The target is a bacterial thioesterase domain-containing protein.

Target sequence: MTVPKTTPADQIAPGVTGLEQLQAMIAAGGRPPIGDTLEFSLTEAGDGWATFEGLPGRHAYNPIGTVHGGYAATLLDSACGCAAHSKLSAKQGYTTLELKVAYHRPLTDKTGPVRAEGKVVTFGRRAAFAEATIKDARGRIYATATSTLLVFER

Starting binder sequence: PSEATAREIANYYRRFGQIQDNAMADPNPSEAKYAKKGDDLADELVAYAKKHVGDEWLAVLMN

Modelled complex:
């Protein structure tokens, strides 16, 4: 999901489900501009879940010597949002109301690649709840999130 | 919105958080139960925001 290649609108055909949209985005290799800036991308998605992969680095450091909490928050927000996105019918949209992040281990430029794995806990007609976890290649947990999303017909 | 309205919207978000915490802690969750609780609260929030913030702002949020 990169701005030069694709946008969600460019990938969407009428009558396409949310999961089909995500799969098309993955197949196109696209990522949003925020993923270019922060170095992460959507890599997998299924019914009620989505995975982002990222590479934390010094360009995203806070002033006290670790990766800024906002990097983790953005990655978790993306994983939660895309997990909910995967549950949408062709007639539905969504927006995030609240993201709550818990930090368990600091990310640094020595962490290496991470995966943010998001999944839907509950998907209603009007509200959805999702959660996500950031882990490194060894399975260590760095941050977790819960998210509340509003669901609506468009 | 005023500070009071923003605080009340934040209170709705806290109430969603409680529903989500209960769902995640439930050893035998029913998705229909927590979906209904979330849906009912979402309807309350939308009605509140329409009255106190206005349709244009809420419609932008919900697009």
């Amino acid at each position: 999901m990169t701005v030069p290649k694709t946008t969600p609108a460019d990938q969407i055909a009428p009558g396409v489900t949310g999961l089909e949209q995500l799969q098309a985005m993955i197949a196109a290799g696209g990522r949003p501009p925020i993923g270019d800036t922060l170095e992460f991308s959507l890599t997998e998605a299924g019914d009620g879940w989505a995975t982002f992969e990222g590479l934390p680095g010094r360009h995203a450091y806070n002033p006290i010597g670790t990766v800024h909490g906002g990097y983790a928050a953005t990655l978790l927000d993306s994983a939660c949002g895309c997990a909910a996105h995967s549950k949408l019918s062709a007639k539905q949209g969504y927006t995030t109301l609240e993201l709550k992040v818990a930090y368990h281990r600091p990310l640094t430029d020595k962490t290496g690649p991470v995966r943010a794995e998001g999944k839907v806990v509950t998907f209603g007609r009007r509200a959805a709840f999702a959660e996500a976890t950031i882990k490194d290649a060894r399975g260590r947990i760095y941050a977790t999130a819960t998210s509340t999303l509003l669901v609506f017909e468009r | 919105p005023s500070e009071a309205t923003a605080r009340e919207i934040a209170n709705y978000y806290r109430r969603f958080g409680q529903i989500q915490d209960n769902a995640m802690a439930d050893p035998n969750p029913s998705e229909a139960k927590y979906a209904k609780k979330g849906d009912d609260l979402a309807d309350e929030l939308v009605a509140y925001a329409k009255k106190h913030v206005g349709d244009e702002w809420l419609a932008v949020l919900m697009n």

All structures and binding outcomes here are predictions from a computer model, and none has been measured.

## Step 1: Position 35

What happens on changing alanine 35 to lysine in the binder's second helix?

Result: Predicted binding is unchanged, so the starting design remains the parent, the best design so far and the basis for the next substitution. Ala35 only grazes target Thr122 and Gly124, whereas the longer lysine rests against both and against Phe123. Binder Glu31 loses its contacts with the same stretch, which may cancel any gain.

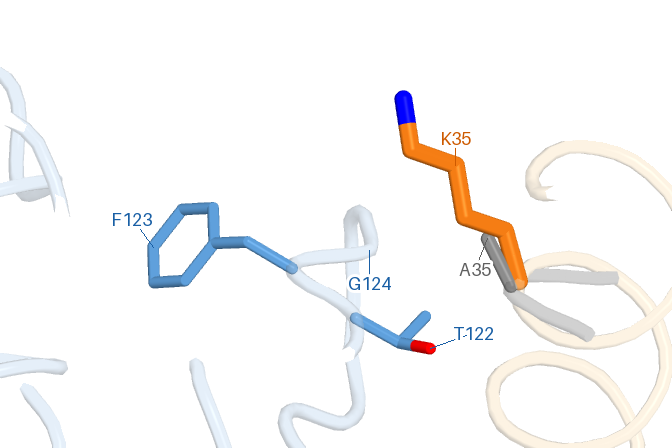
Alanine 35 to lysine beside target Thr122, Phe123 and Gly124, with the old side chain gray, the new one orange and target residues blue. Throughout, dashed lines are the polar contacts of just the one model drawn; the text follows the consensus of the predictions, so the two can differ.

## Step 2: Position 45

How does the binder respond to changing leucine 45 to lysine, further along that helix?

Result: Predicted binding is sharply reduced, and the parent stays. Leu45 only brushes target Leu97, and the variant cannot be placed reliably on the target. A charge may be unwelcome in this nonpolar spot.

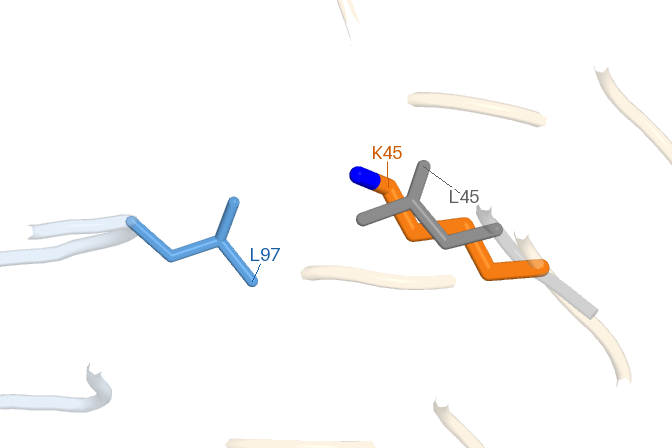
Leucine 45 to lysine, with target Leu97.

## Step 3: Position 62

Does changing methionine 62 to glutamine, in the binder's tail, make a difference?

Result: Predicted binding holds steady, and methionine is kept. Both side chains lie against target Phe152, suggesting that a polar residue of similar length can supply this contact.

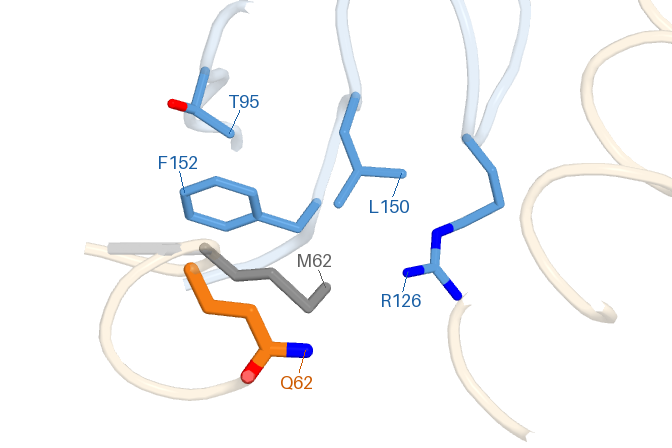
Methionine 62 to glutamine, near target Thr95, Leu150 and Phe152.

## Step 4: Position 63

What follows from changing asparagine 63 to methionine at the binder's C-terminus?

Result: There is no real change in predicted binding, so the parent stands. Neither residue has a lasting contact with the target. Elsewhere, binder Met24 loses touch with target Val121 at no apparent cost.

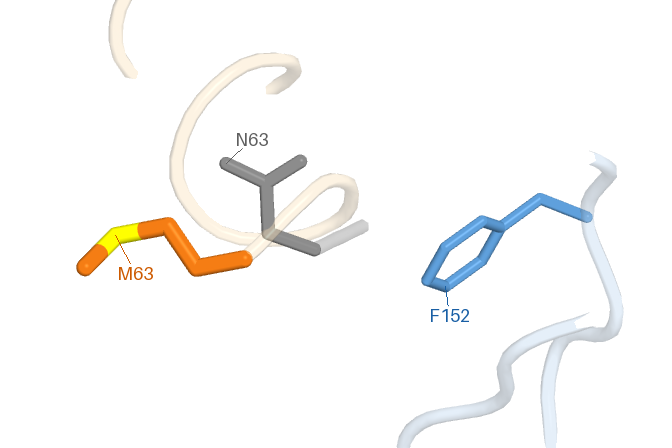
Asparagine 63 to methionine, with target Phe152.

## Step 5: Positions 31 and 45

What if the second helix takes both glutamate 31 to aspartate and leucine 45 to alanine?

Result: The pair leaves predicted binding unchanged and is not retained. The shorter Asp31 gives up glutamate's packing against target Thr122 and its hydrogen bond to the Phe123 backbone, while Ala45 no longer reaches target Leu97. Tolerance of alanine suggests that the trouble in step 2 comes from adding lysine more than from removing leucine.

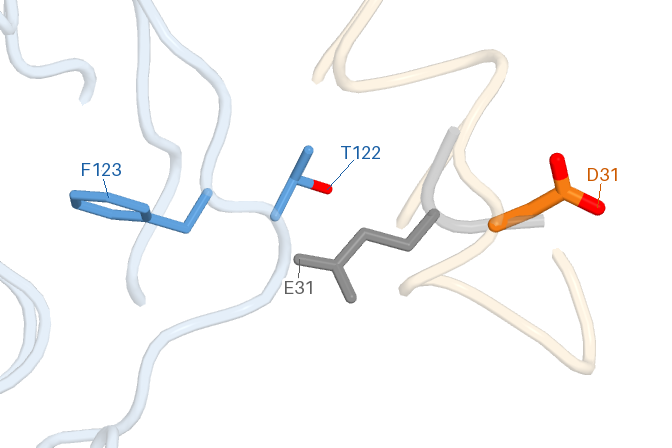
Glutamate 31 to aspartate, beside target Thr122 and Phe123.

## Step 6: Positions 35 and 43

How do alanine 35 to threonine and aspartate 43 to glutamate, both in the second helix, fare together?

Result: Predicted binding stays level, and neither is kept. Thr35 settles against target Gly124, and the longer Glu43 forms salt bridges with target Arg125 and Arg126, where aspartate reaches only Arg126. Binder Glu31 again loses its contacts, possibly offsetting these additions.

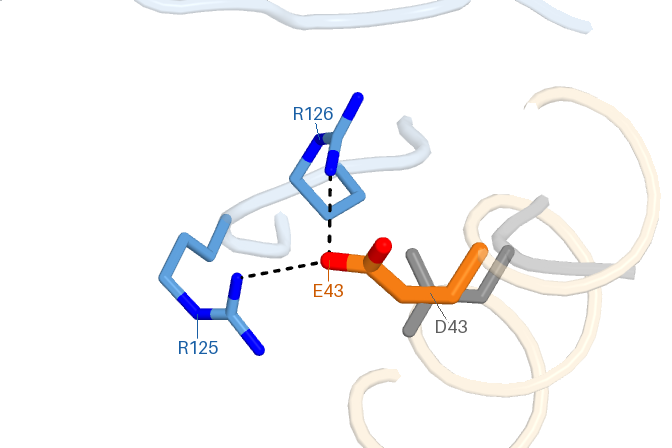
Aspartate 43 to glutamate, with target Arg125 and Arg126.

## Step 7: Position 20

What is the effect of changing glutamine 20 to histidine in the binder's first helix?

Result: With predicted binding unchanged, the parent remains. Gln20 touches target Phe129 and Thr146 and hydrogen-bonds to the backbone of Ala130 and Ser147. The histidine ring loses those bonds but lies against target Val121, Phe129, Ala130 and Thr146, apparently an even trade.

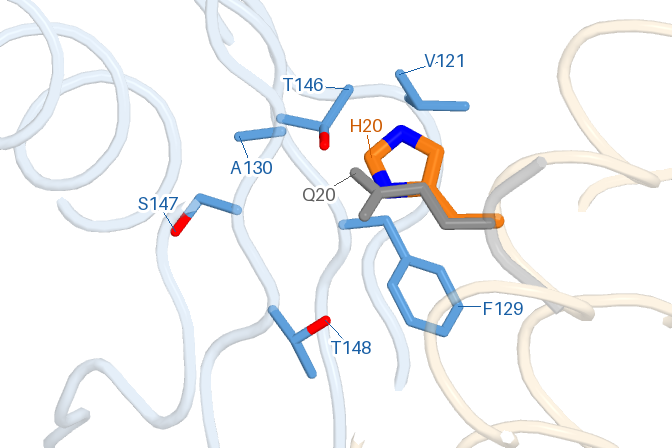
Glutamine 20 to histidine, among target Val121, Phe129, Ala130 and Thr146.

## Step 8: Positions 31 and 43

What comes of pairing glutamate 31 to glutamine with aspartate 43 to methionine in the second helix?

Result: Predicted binding is greatly reduced, and both are discarded. No dependable bound arrangement emerges. Methionine cannot replace Asp43's salt bridge to target Arg126, and glutamine removes the charge beside the target's Phe123 backbone. Either substitution, or both, could be responsible.

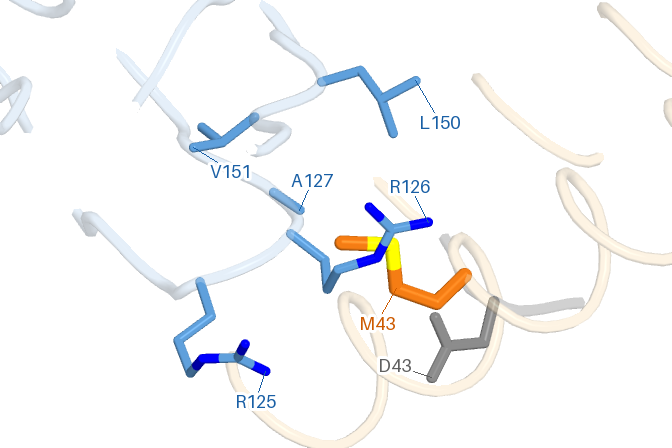
Aspartate 43 to methionine, overlaid on the parent's pose near target Arg125 and Arg126.

## Step 9: Position 29

What does changing proline 29 to phenylalanine do, in the loop between the first two helices?

Result: Predicted binding is improved, and this variant becomes the parent. Proline has no stable target contact, whereas the aromatic ring reaches target Val121 and Thr122, plausibly helping by covering more nonpolar surface. Other contacts shift too: binder Leu61 meets target Leu97, and binder Gln20 trades its hydrogen bond with target Ala130 for one with Thr148.

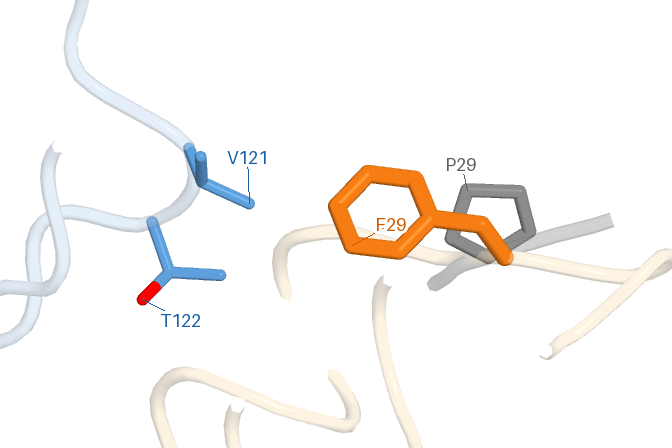
Proline 29 to phenylalanine, beside target Val121 and Thr122.

## Step 10: Position 63

With Phe29 in place, does changing the terminal asparagine 63 to glutamine matter?

Result: Predicted binding is about the same, and asparagine stays. The longer glutamine just skims target Arg154, probably too lightly to count.

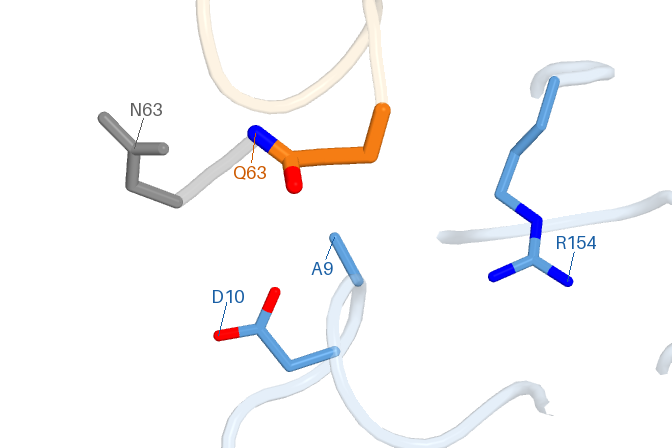
Asparagine 63 to glutamine near target Ala9, Asp10 and Arg154, with the parent overlaid on the variant's pose.

## Step 11: Position 16

How does the first helix take a change of phenylalanine 16 to serine?

Result: The substitution leaves predicted binding unchanged and is set aside. Phe16 presses on target Phe129 and Thr148. Serine contacts only Thr148, but its hydroxyl adds a hydrogen bond there that may compensate for the missing ring.

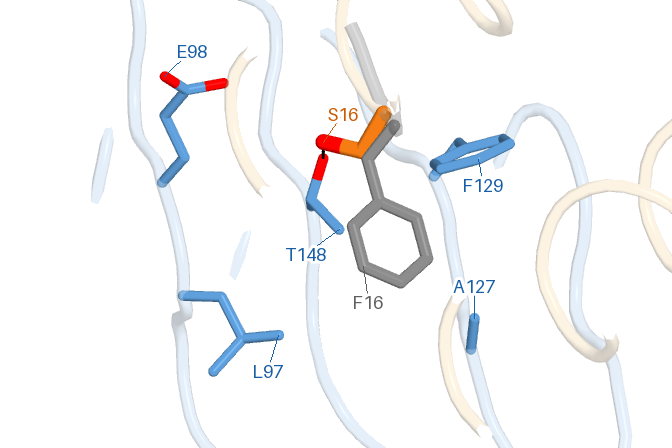
Phenylalanine 16 to serine, near target Phe129 and Thr148.

## Step 12: Position 39

What happens on changing aspartate 39 to asparagine in the second helix?

Result: Predicted binding is reduced, so aspartate stays. Both residues nestle against the target's Gly124–Arg126 loop and hydrogen-bond to the backbone of Arg125, Arg126 and Ala127, so the contacts do not explain the drop. Charge might, since a carboxylate suits backbone NH groups and nearby arginines better than a neutral amide does.

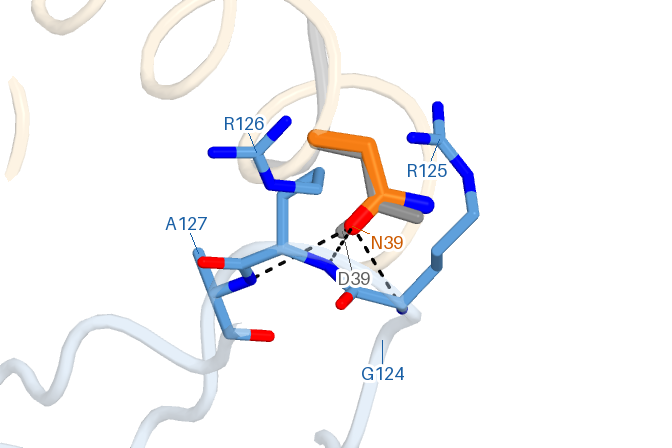
Aspartate 39 to asparagine, with target Gly124 through Ala127.

## Step 13: Position 20

What is the outcome of changing glutamine 20 to serine in the first helix?

Result: Predicted binding is greatly improved, and Ser20 joins Phe29 in the parent. Serine keeps the contact with target Phe129 but drops glutamine's hydrogen bonds to Ser147 and Thr148. Target Lys100 now forms a salt bridge with binder Asp21 and a hydrogen bond with the backbone of binder Gly17, while binder Phe16 reaches target Leu97. A small side chain may let the helix settle against the target's strands in a way that glutamine and histidine do not.

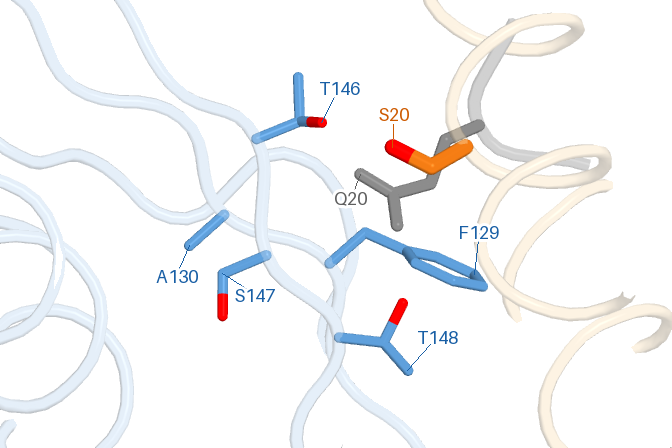
Glutamine 20 to serine, near target Phe129, Ser147 and Thr148.

## Step 14: Position 13

Does changing tyrosine 13 to isoleucine, earlier in that helix, have an effect?

Result: Predicted binding is unchanged, as is the parent. Either residue leans on target Leu97, so this nonpolar contact seems to need neither the ring nor its hydroxyl.

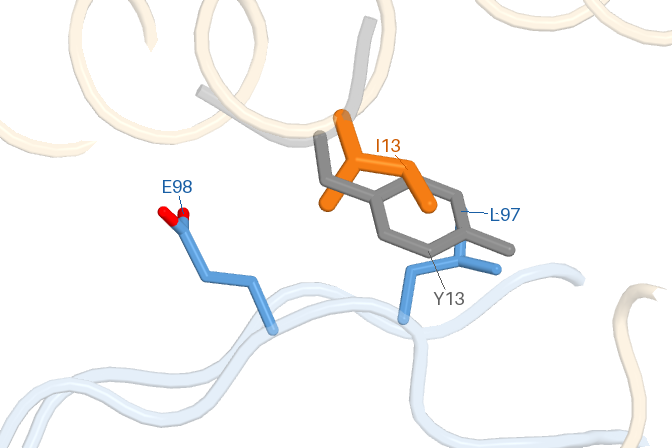
Tyrosine 13 to isoleucine, beside target Leu97 and Glu98.

## Step 15: Position 16

What about changing phenylalanine 16 to leucine, a helical turn away?

Result: This time predicted binding is reduced, and the parent is retained. Phe16 spans target Leu97, Phe129 and Thr148, but leucine reaches only Phe129. Binder Gly17 also loses its bond to target Lys100, and the binder's tail lets go of target Thr95. Serine is tolerated in the earlier parent, so the cost probably depends on the surroundings as well as on size.

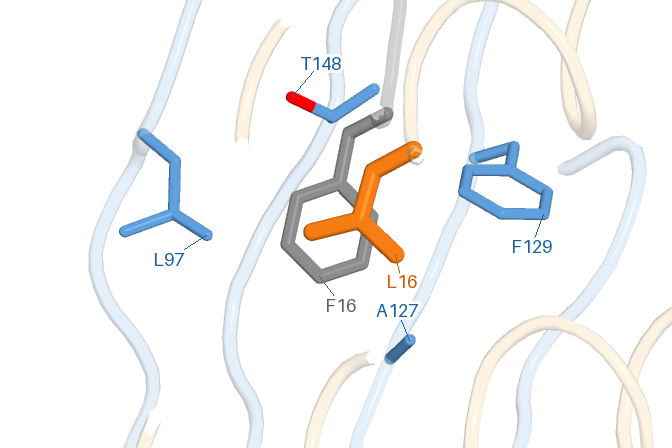
Phenylalanine 16 to leucine, among target Leu97, Phe129 and Thr148.

## Step 16: Position 31

How does changing glutamate 31 to leucine in the second helix turn out?

Result: Predicted binding is strongly reduced, and glutamate stays. The variant has no reliable placement on the target. Leucine's side chain cannot hydrogen-bond to the target's Phe123 backbone, but that bond is lost harmlessly in steps 1, 5 and 6. Those variants all keep an acid at position 31, so charge or polarity may matter more than the bond.

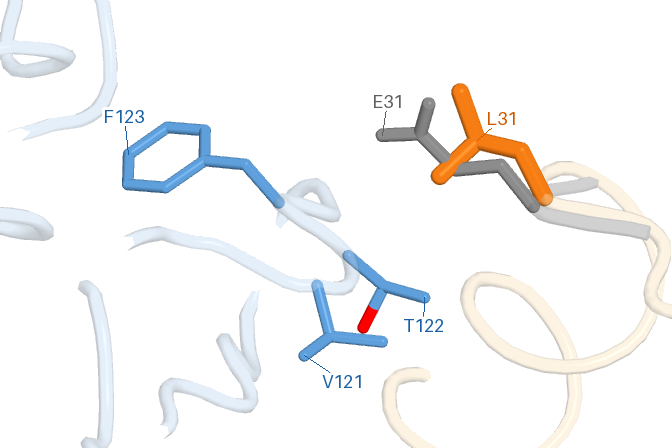
Glutamate 31 to leucine, with target Val121, Thr122 and Phe123.

## Step 17: Position 17

What follows from changing glycine 17 to arginine in the first helix?

Result: Predicted binding is much reduced, and the substitution is dropped. Arginine gains a salt bridge with target Glu98 but brings a positive charge close to target Lys100, which loses both its hydrogen bond to the binder's backbone and its salt bridge with binder Asp21. Repulsion and bulk probably outweigh the new pairing.

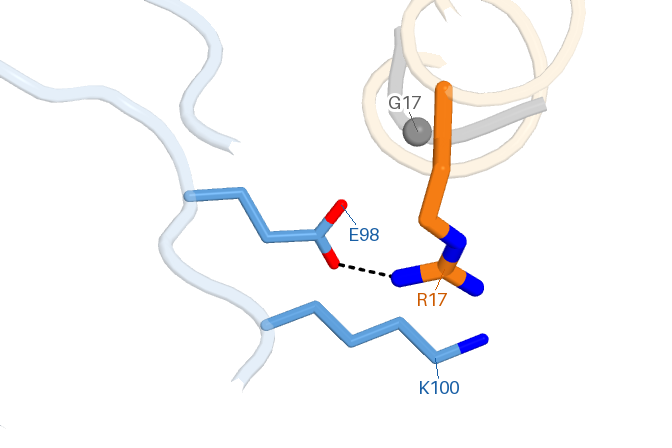
Glycine 17 to arginine, near target Glu98 and Lys100.

## Step 18: Positions 34 and 42

What if tyrosine 34 to glutamate accompanies alanine 42 to methionine in the second helix?

Result: Predicted binding is steeply reduced, so neither carries forward. Glu34 contacts target Thr122 and Phe129 more fully than tyrosine does, and Met42 extends beyond target Arg126 to Leu97, Ala127 and Leu150. However, binder Phe16, Gly17 and Leu58 lose their respective contacts with target Leu97, Lys100 and Phe152. The added bulk or charge may unseat the binder, though their effects cannot be separated.

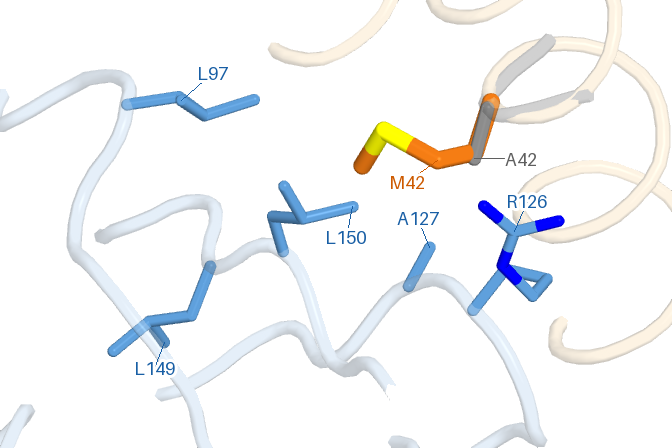
Alanine 42 to methionine, among target Leu97, Arg126, Ala127 and Leu150.

## Step 19: Positions 13 and 16

How do tyrosine 13 to isoleucine and phenylalanine 16 to leucine fare together in the first helix?

Result: Predicted binding is improved, and both enter the parent, although alone the first is neutral and the second unfavorable. Ile13 touches target Glu98 as well as Leu97, while Leu16 keeps only Thr148 of phenylalanine's contacts. Binder Asp39 regains packing against target Arg126, and binder Gly17 loses its bond to target Lys100. The two smaller neighbors may fit better jointly, but the contacts do not fully explain the gain.

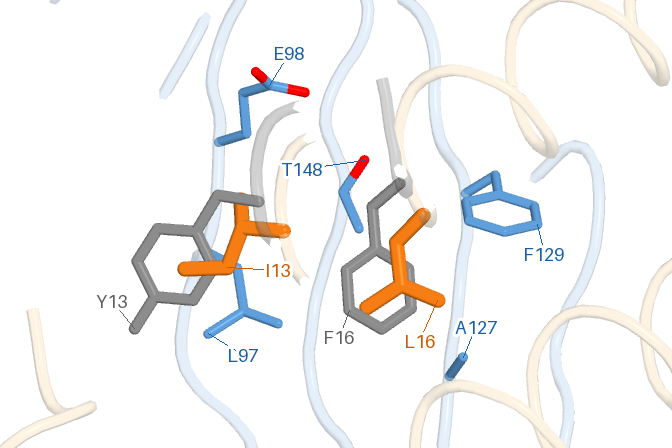
Tyrosine 13 to isoleucine and phenylalanine 16 to leucine, with target Leu97, Glu98, Phe129 and Thr148.

## What the predictions favor

The best design comes from step 19 and carries Ile13, Leu16, Ser20 and Phe29. Its predicted binding is greatly improved over the start.

Final binder sequence: PSEATAREIANYIRRLGQISDNAMADPNFSEAKYAKKGDDLADELVAYAKKHVGDEWLAVLMN

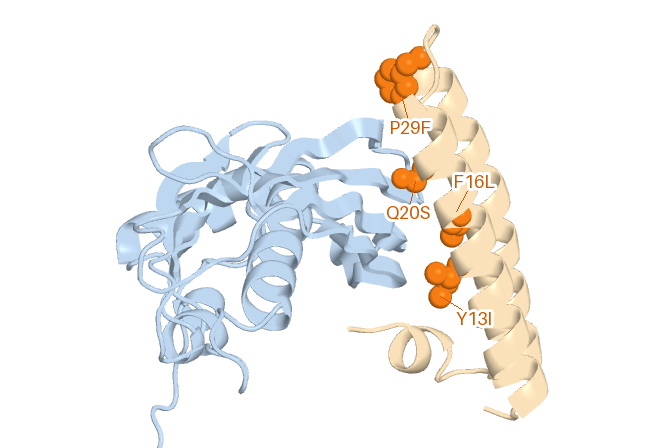
The final complex, with the target pale blue, the binder pale orange and side chains that differ from the start as orange spheres.

Along the target's strands, the predictions favor nonpolar binder side chains: Ile13 and Leu16 as a pair against target Leu97 and Thr148, Ile19 against Phe129, and Met24 and Phe29 against Val121. They also favor small residues at binder positions 17 and 20, with Asp21 pairing with target Lys100.

Around the target's Arg125–Arg126 loop, the preference is for acids, with binder Asp39 bonding to the backbone and aspartate or glutamate at 43 forming salt bridges. An acid also appears preferable at binder position 31. The binder's tail, beside target Thr95 and Phe152, tolerates the substitutions tried.

The predictions argue against arginine at binder position 17, leucine at 31, asparagine at 39 and lysine at 45. They also disfavor neutralizing 31 and 43 together, combining Glu34 with Met42, and introducing Leu16 while Tyr13 remains.